The target is a carrier domain-containing protein from Streptomyces.

Target sequence: MEDTAATASAPAERVRKVLFSVLGTSVDASRVGPDTDLWDAGMDSLLSVSLLVALEDEFDVEFPDELLTRETFSSVDRITAAVGTLVER

Starting minibinder sequence: NLFKKLEKLFSEDPELKKIYKEEKAKYEKIEDPDFVAMYLVRLYARLIIEKNGIKKENRREYYLEIIEKLR

Every complex here is modeled, and every binding outcome is predicted from those models rather than measured.

Our first trial evaluates Phe35Ile, which is predicted to help binding. From the binder's third helix, phenylalanine lies against the target's Leu68 and Thr69. Isoleucine keeps Thr69 and trades Leu68 for Trp39 and Arg70, so a compact, branched hydrophobe seems to fit better than a flat ring. This design becomes the incumbent, our best so far, on which further edits are made and judged.

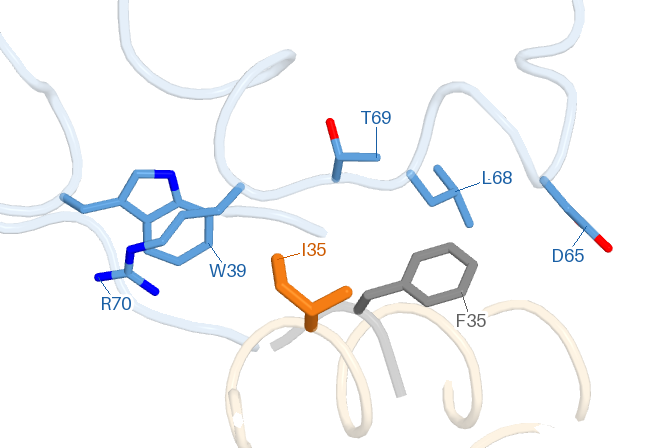
Phe35Ile beside target Trp39, Leu68, Thr69 and Arg70, with the old side chain gray, the new one orange and the target blue. Each close-up shows one of several predicted models, with close polar atoms joined by dashes; some don't hold up in repeat predictions, and the text doesn't count them.

What Ala37Ile + Arg60Met + Tyr63Phe does, basically, is boost predicted binding. Ile37 rests on the target's Ser45, which alanine only grazed. On the fourth helix, Met60 covers the target's Val53, Ala54 and Asp57, while the binder's Phe63 keeps Val53 and adds Val49. Greasier side chains plausibly suit this largely nonpolar surface, though we can't credit any single edit. All three carry forward.

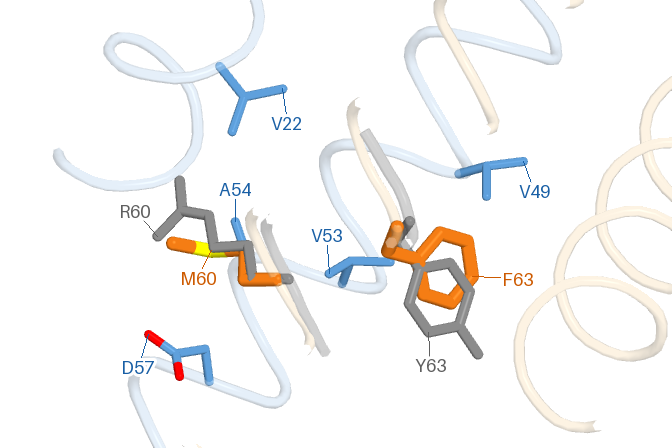
Arg60Met and Tyr63Phe near target Val49, Val53, Ala54 and Asp57.

Asp32Glu + Ile37Thr + Ile67Asn probably leaves the binder holding the target far less tightly, by prediction. Glu32, in a loop, loses aspartate's salt bridge to the target's Arg70, while Thr37 still meets Ser45. Asn67 replaces packing across the target's Leu46, Val49 and Ser50 with hydrogen bonds and contact at Leu46, which may not repay burying a polar group. The incumbent stays.

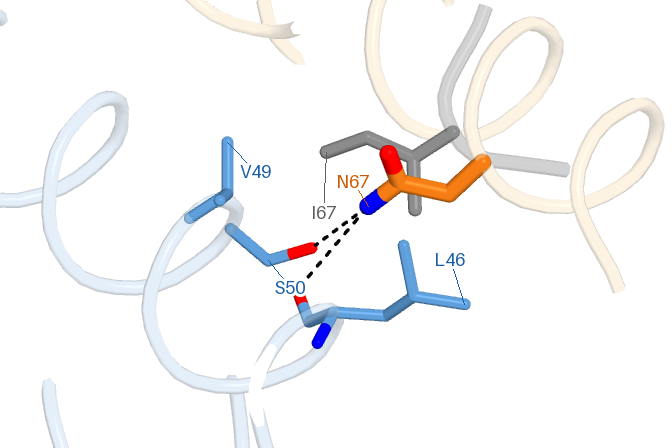
Ile67Asn with target Leu46, Val49 and Ser50.

We next evaluate Leu2Tyr + Val41Glu + Arg71Leu, which badly hurts predicted binding. Tyr2 and Leu71 both touch the target's Leu46, but the binder's Leu70 lets go of it. My suspect is Glu41, which presses a charge against the target's hydrophobic Val49 where valine used to sit. We discard the set.

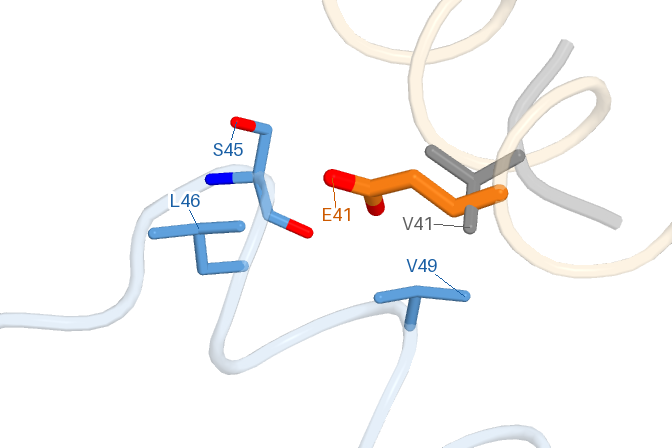
Val41Glu with target Ser45, Leu46 and Val49.

What Met38Trp + Arg42Phe + Arg71Met does is sharply reduce predicted binding. No reliable complex emerges, so we can only read the old contacts. Met38 nestles among the target's Ser48, Val49, Leu52, Leu68 and Phe73, where tryptophan may be too bulky. Arg42 pairs with the target's Glu56 and Asp65, as phenylalanine cannot, and Arg71 hardly reaches the target. Nothing carries forward.

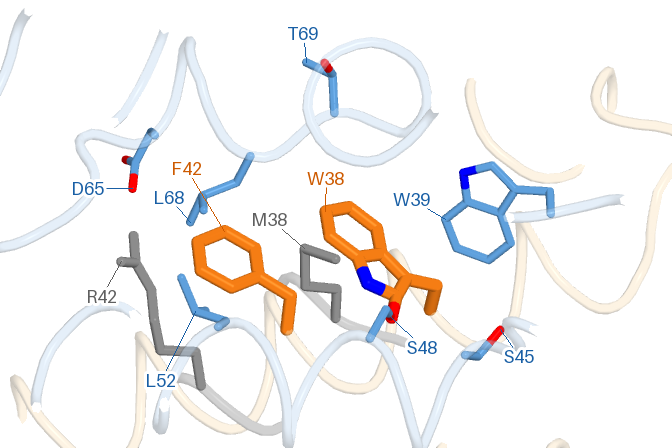
Met38Trp and Arg42Phe near target Ser48, Leu52, Asp65 and Leu68.

With Phe63Val + Leu64Val + Leu70Asp, the binder is expected to hold on far less tightly. Val63 scarcely reaches the target's Val49 and Val53, Val64 pulls back from Ser50, and Asp70 abandons Leu46. The fourth helix apparently needs more nonpolar bulk than this, and we keep the incumbent.

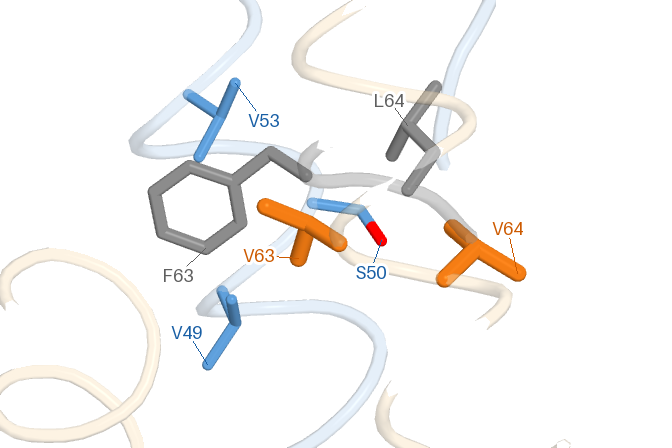
Phe63Val and Leu64Val facing target Val49, Ser50 and Val53.

Our evaluation of Ile35Asn + Met38Phe + Ile67Met predicts that it hurts binding severely. Again there is no trustworthy pose. All three original residues make hydrophobic contacts, and a polar group by the target's Trp39 or a rigid ring in Met38's pocket could each be responsible. These edits are dropped.

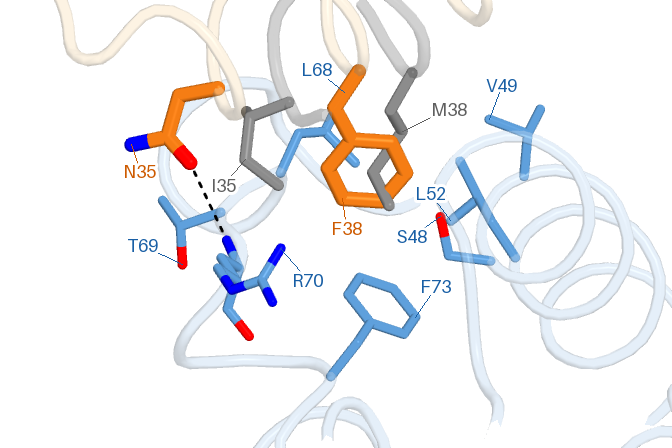
Met38Phe and Ile35Asn near target Val49, Leu52, Thr69, Arg70 and Phe73.

What Ala45Tyr does, in the model, is boost binding. Alanine on the third helix makes no lasting contact, whereas tyrosine reaches the target's Val53. Other contacts shift in both directions, but covering more of that hydrophobic patch is a likely explanation. This is our new incumbent.

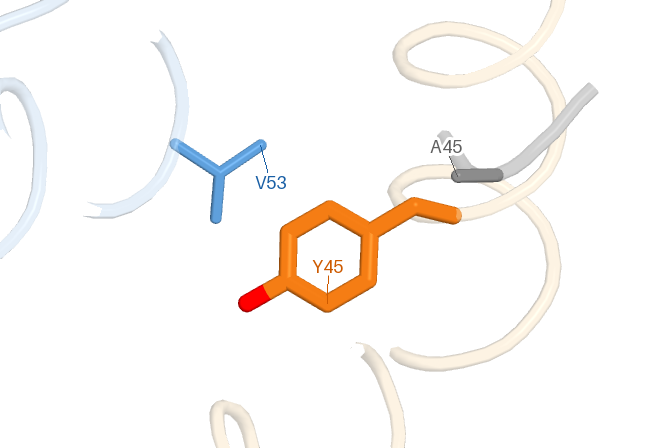
Ala45Tyr with target Val53.

Arg42Tyr probably leaves predicted binding about as tight as before. Arginine's salt bridges go, along with its hydrogen bond to the backbone of the target's Phe63. Tyrosine keeps Leu52 and Leu68, adds Val53 and hydrogen-bonds to Glu56. That looks like an even trade, so Arg42 stays.

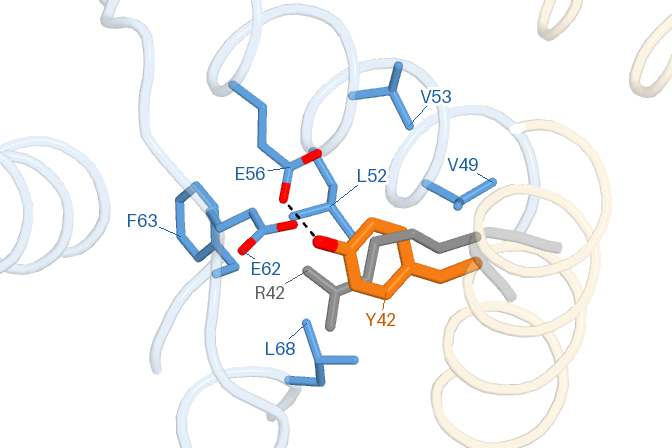
Arg42Tyr among target Leu52, Val53, Glu56 and Leu68.

We evaluate Leu70Phe, and it neither helps nor hurts predicted binding. Either side chain sits on the target's Leu46, and the ring finds nothing extra. We keep leucine.

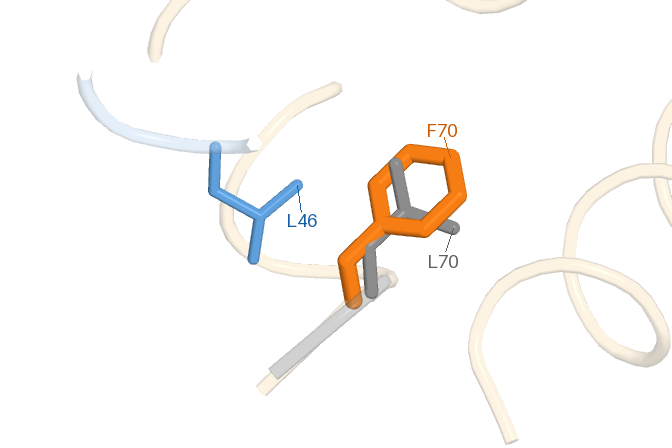
Leu70Phe with target Leu46.

What Leu2Phe + Tyr39Glu + Arg71Glu does is reduce predicted binding. Phe2 still meets the target's Leu46, and position 71 still only brushes it. But where Tyr39 lay against the target's Asp65, glutamate brings a like charge close, so repulsion may be the cost. The incumbent stands.

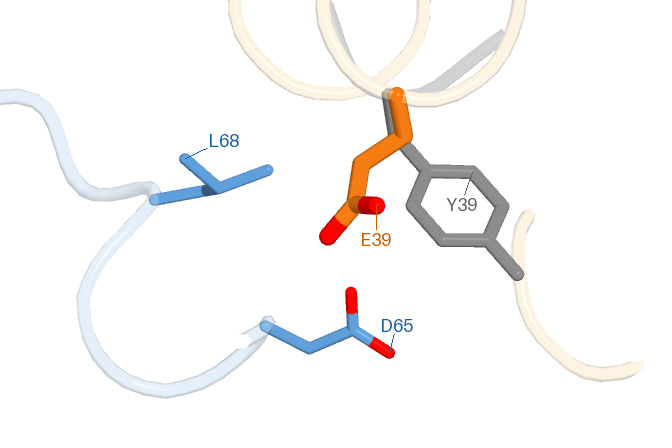
Tyr39Glu near target Asp65 and Leu68.

Ile37Gly + Arg42Asn + Arg46Ile probably leaves the binder attached about as tightly, according to the model. Gly37 nearly loses the target's Ser45, Asn42 keeps only Leu52, and Ile46 gives up salt bridges to Glu56 and Glu62. The contacts don't explain such tolerance, but those charge pairs seem dispensable. We don't adopt the edits.

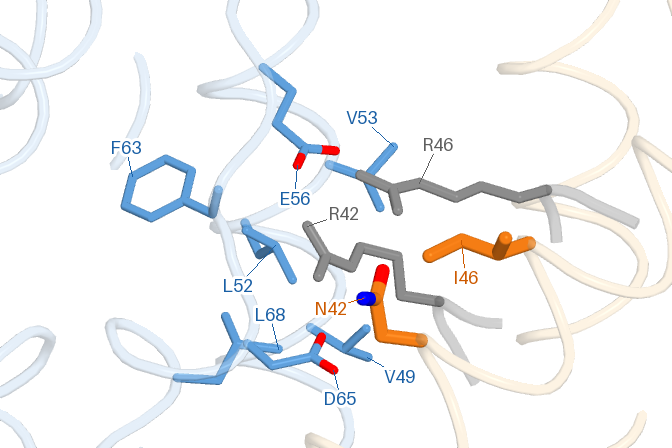
Arg42Asn and Arg46Ile near target Leu52, Glu56, Asp65 and Leu68.

Evaluated alone, Leu2Val neither helps nor hurts predicted binding. The smaller hydrophobe still reaches the target's Leu46 from the first helix, which is apparently enough. Leu2 remains.

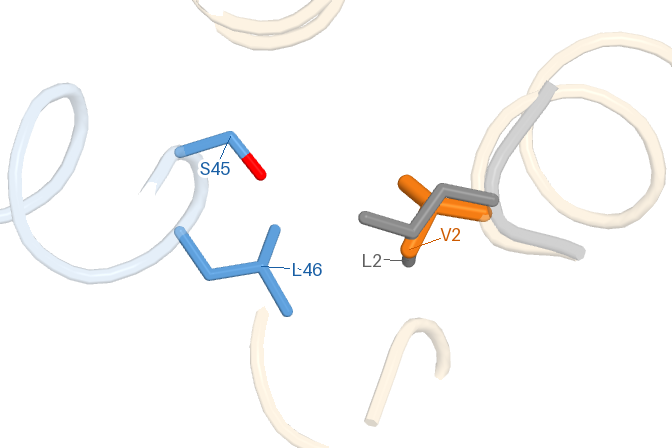
Leu2Val beside target Ser45 and Leu46.

What Val36Lys + Arg42His + Arg71Gln does, basically, is boost computed binding. Position 36 has no stable contact either way, and position 71 stays marginal. His42 gives up arginine's salt bridges but lies against the target's Leu52 and Glu56, hydrogen-bonding to the latter. Elsewhere, the binder's Lys26 meets the target's Asp65, and Lys56 bonds to the backbone of Asp57. We can't isolate the cause, and all three edits join the incumbent.

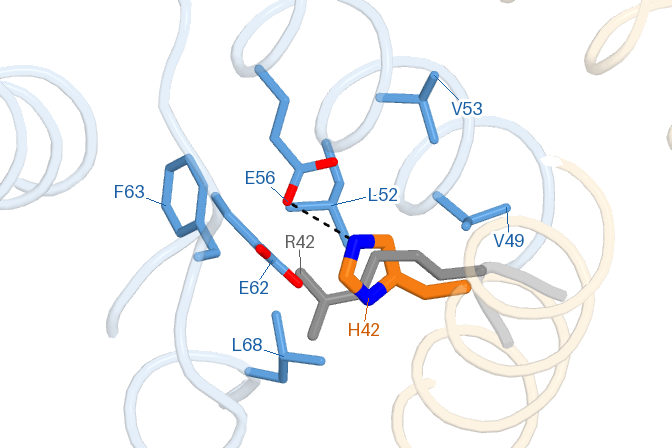
Arg42His with target Leu52, Glu56 and Leu68.

Asp34Gln + Met38Ser + Phe63Ser probably leaves the binder far more loosely bound in the model. Gln34 turns a salt bridge with the target's Arg70 into a hydrogen bond. Ser38 bonds to the target's Ser45 and Ser48 but vacates the hydrophobic pocket, and Ser63 retains only Val53. The new hydrogen bonds seem a poor substitute for the lost packing, and we reject the set.

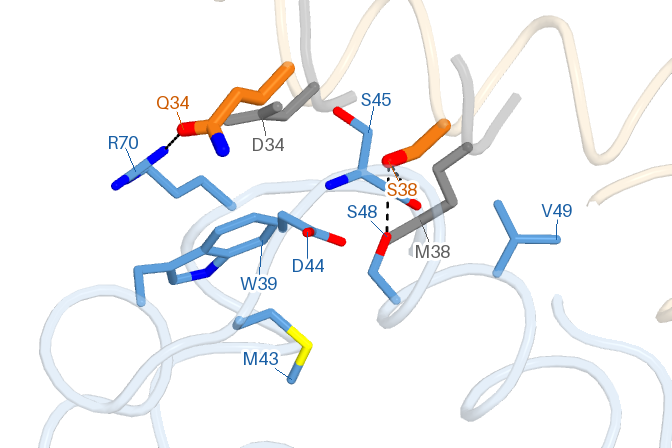
Met38Ser and Asp34Gln near target Trp39, Ser45, Ser48 and Arg70.

When we evaluate Ile67Leu, it neither helps nor hurts predicted binding. By now isoleucine only skims the target's Leu46, Val49 and Ser50, and leucine is similarly nonpolar and similarly distant. Ile67 stays.

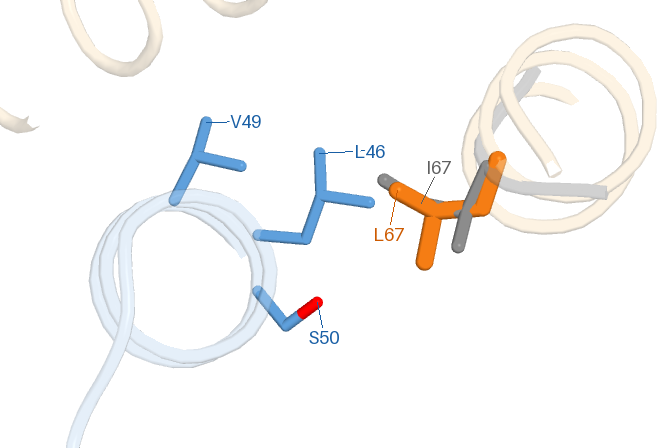
Ile67Leu opposite target Leu46, Val49 and Ser50.

What Leu6Val + His42Arg + Lys56Arg does is leave predicted binding about as it was. Position 6 stays off the interface, and Arg56 preserves lysine's salt bridges to the target's Asp57 and Asp60. Arg42 recovers its old bridges while the binder's Lys26 loses the target's Asp65. That cautions us against crediting histidine alone for the earlier gain. The incumbent holds.

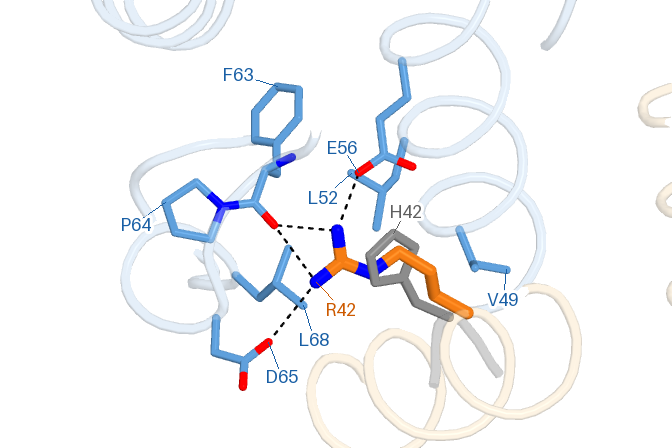
His42Arg near target Leu52, Glu56, Phe63, Asp65 and Leu68.

Arg46Glu probably leaves the binder just about as tightly bound, by prediction. Salt bridges to the target's Glu62 and Asp65 give way to like charges near Glu56 and Glu62. The contacts would suggest a penalty, so perhaps water screens these charges. We retain Arg46.

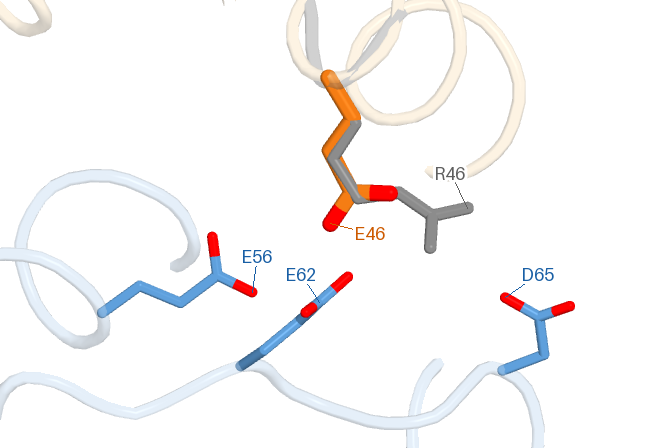
Arg46Glu near target Glu56, Glu62 and Asp65.

Evaluating Ile35Tyr + Ile37Thr + Tyr39Phe, we find it greatly hurts predicted binding. Thr37 and Phe39 keep their partners, the target's Ser45 and Asp65. Tyr35, however, leaves the target's Trp39, Thr69 and Arg70 for Leu68 and the Asp65 backbone, and the binder's Asp32 loses its bridge to Arg70. This echoes the starting phenylalanine, suggesting that a ring fits poorly here. The edits are dropped.

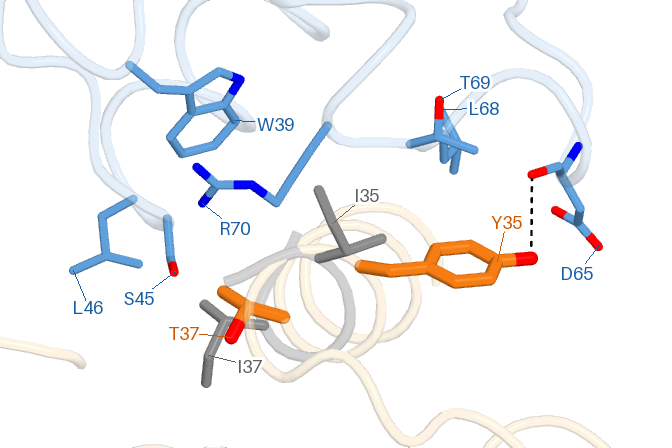
Ile35Tyr and Ile37Thr near target Trp39, Ser45, Asp65, Leu68 and Arg70.

So our best design carries Phe35Ile + Val36Lys + Ala37Ile + Arg42His + Ala45Tyr + Arg60Met + Tyr63Phe + Arg71Gln. It is predicted to bind far better than the start, with a confidently modeled interface.

Final sequence: NLFKKLEKLFSEDPELKKIYKEEKAKYEKIEDPDIKIMYLVHLYYRLIIEKNGIKKENRMEYFLEIIEKLQ

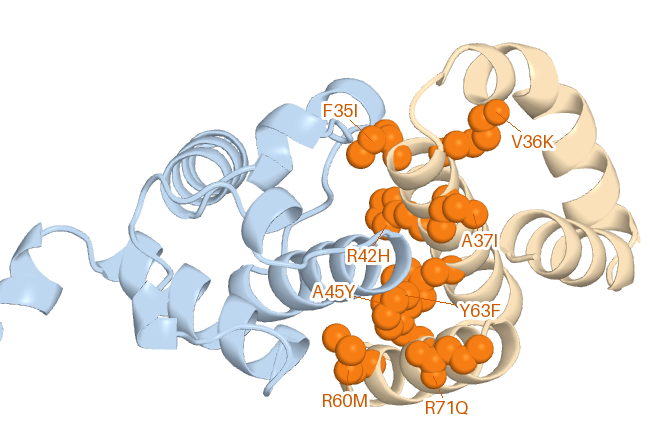
The final complex, with the target pale blue, the binder pale orange and side chains that differ from the start as orange spheres.

What does this target want? The predictions favor hydrophobic coverage from the binder's third and fourth helices. The clearest evidence, from single edits, supports isoleucine at 35, against the target's Trp39, Thr69 and Arg70, and tyrosine at 45, against Val53. Combined edits point to a flexible methionine at 38 in the pocket by the target's Leu52 and Phe73, valine at 41 and phenylalanine at 63 over Val49, and nonpolar side chains at 60, 67 and 70. They also favor keeping the binder's Asp32 and Asp34 beside the target's Arg70.

There is latitude at binder positions 2, 42 and 46, and salt bridges from the latter two appear optional. With the caveat that most losses come from grouped edits, the predictions argue against rings at 35 or 38, small side chains at 38 or 63, polar or charged groups on the hydrophobic face, and an acid at 39 beside the target's Asp65.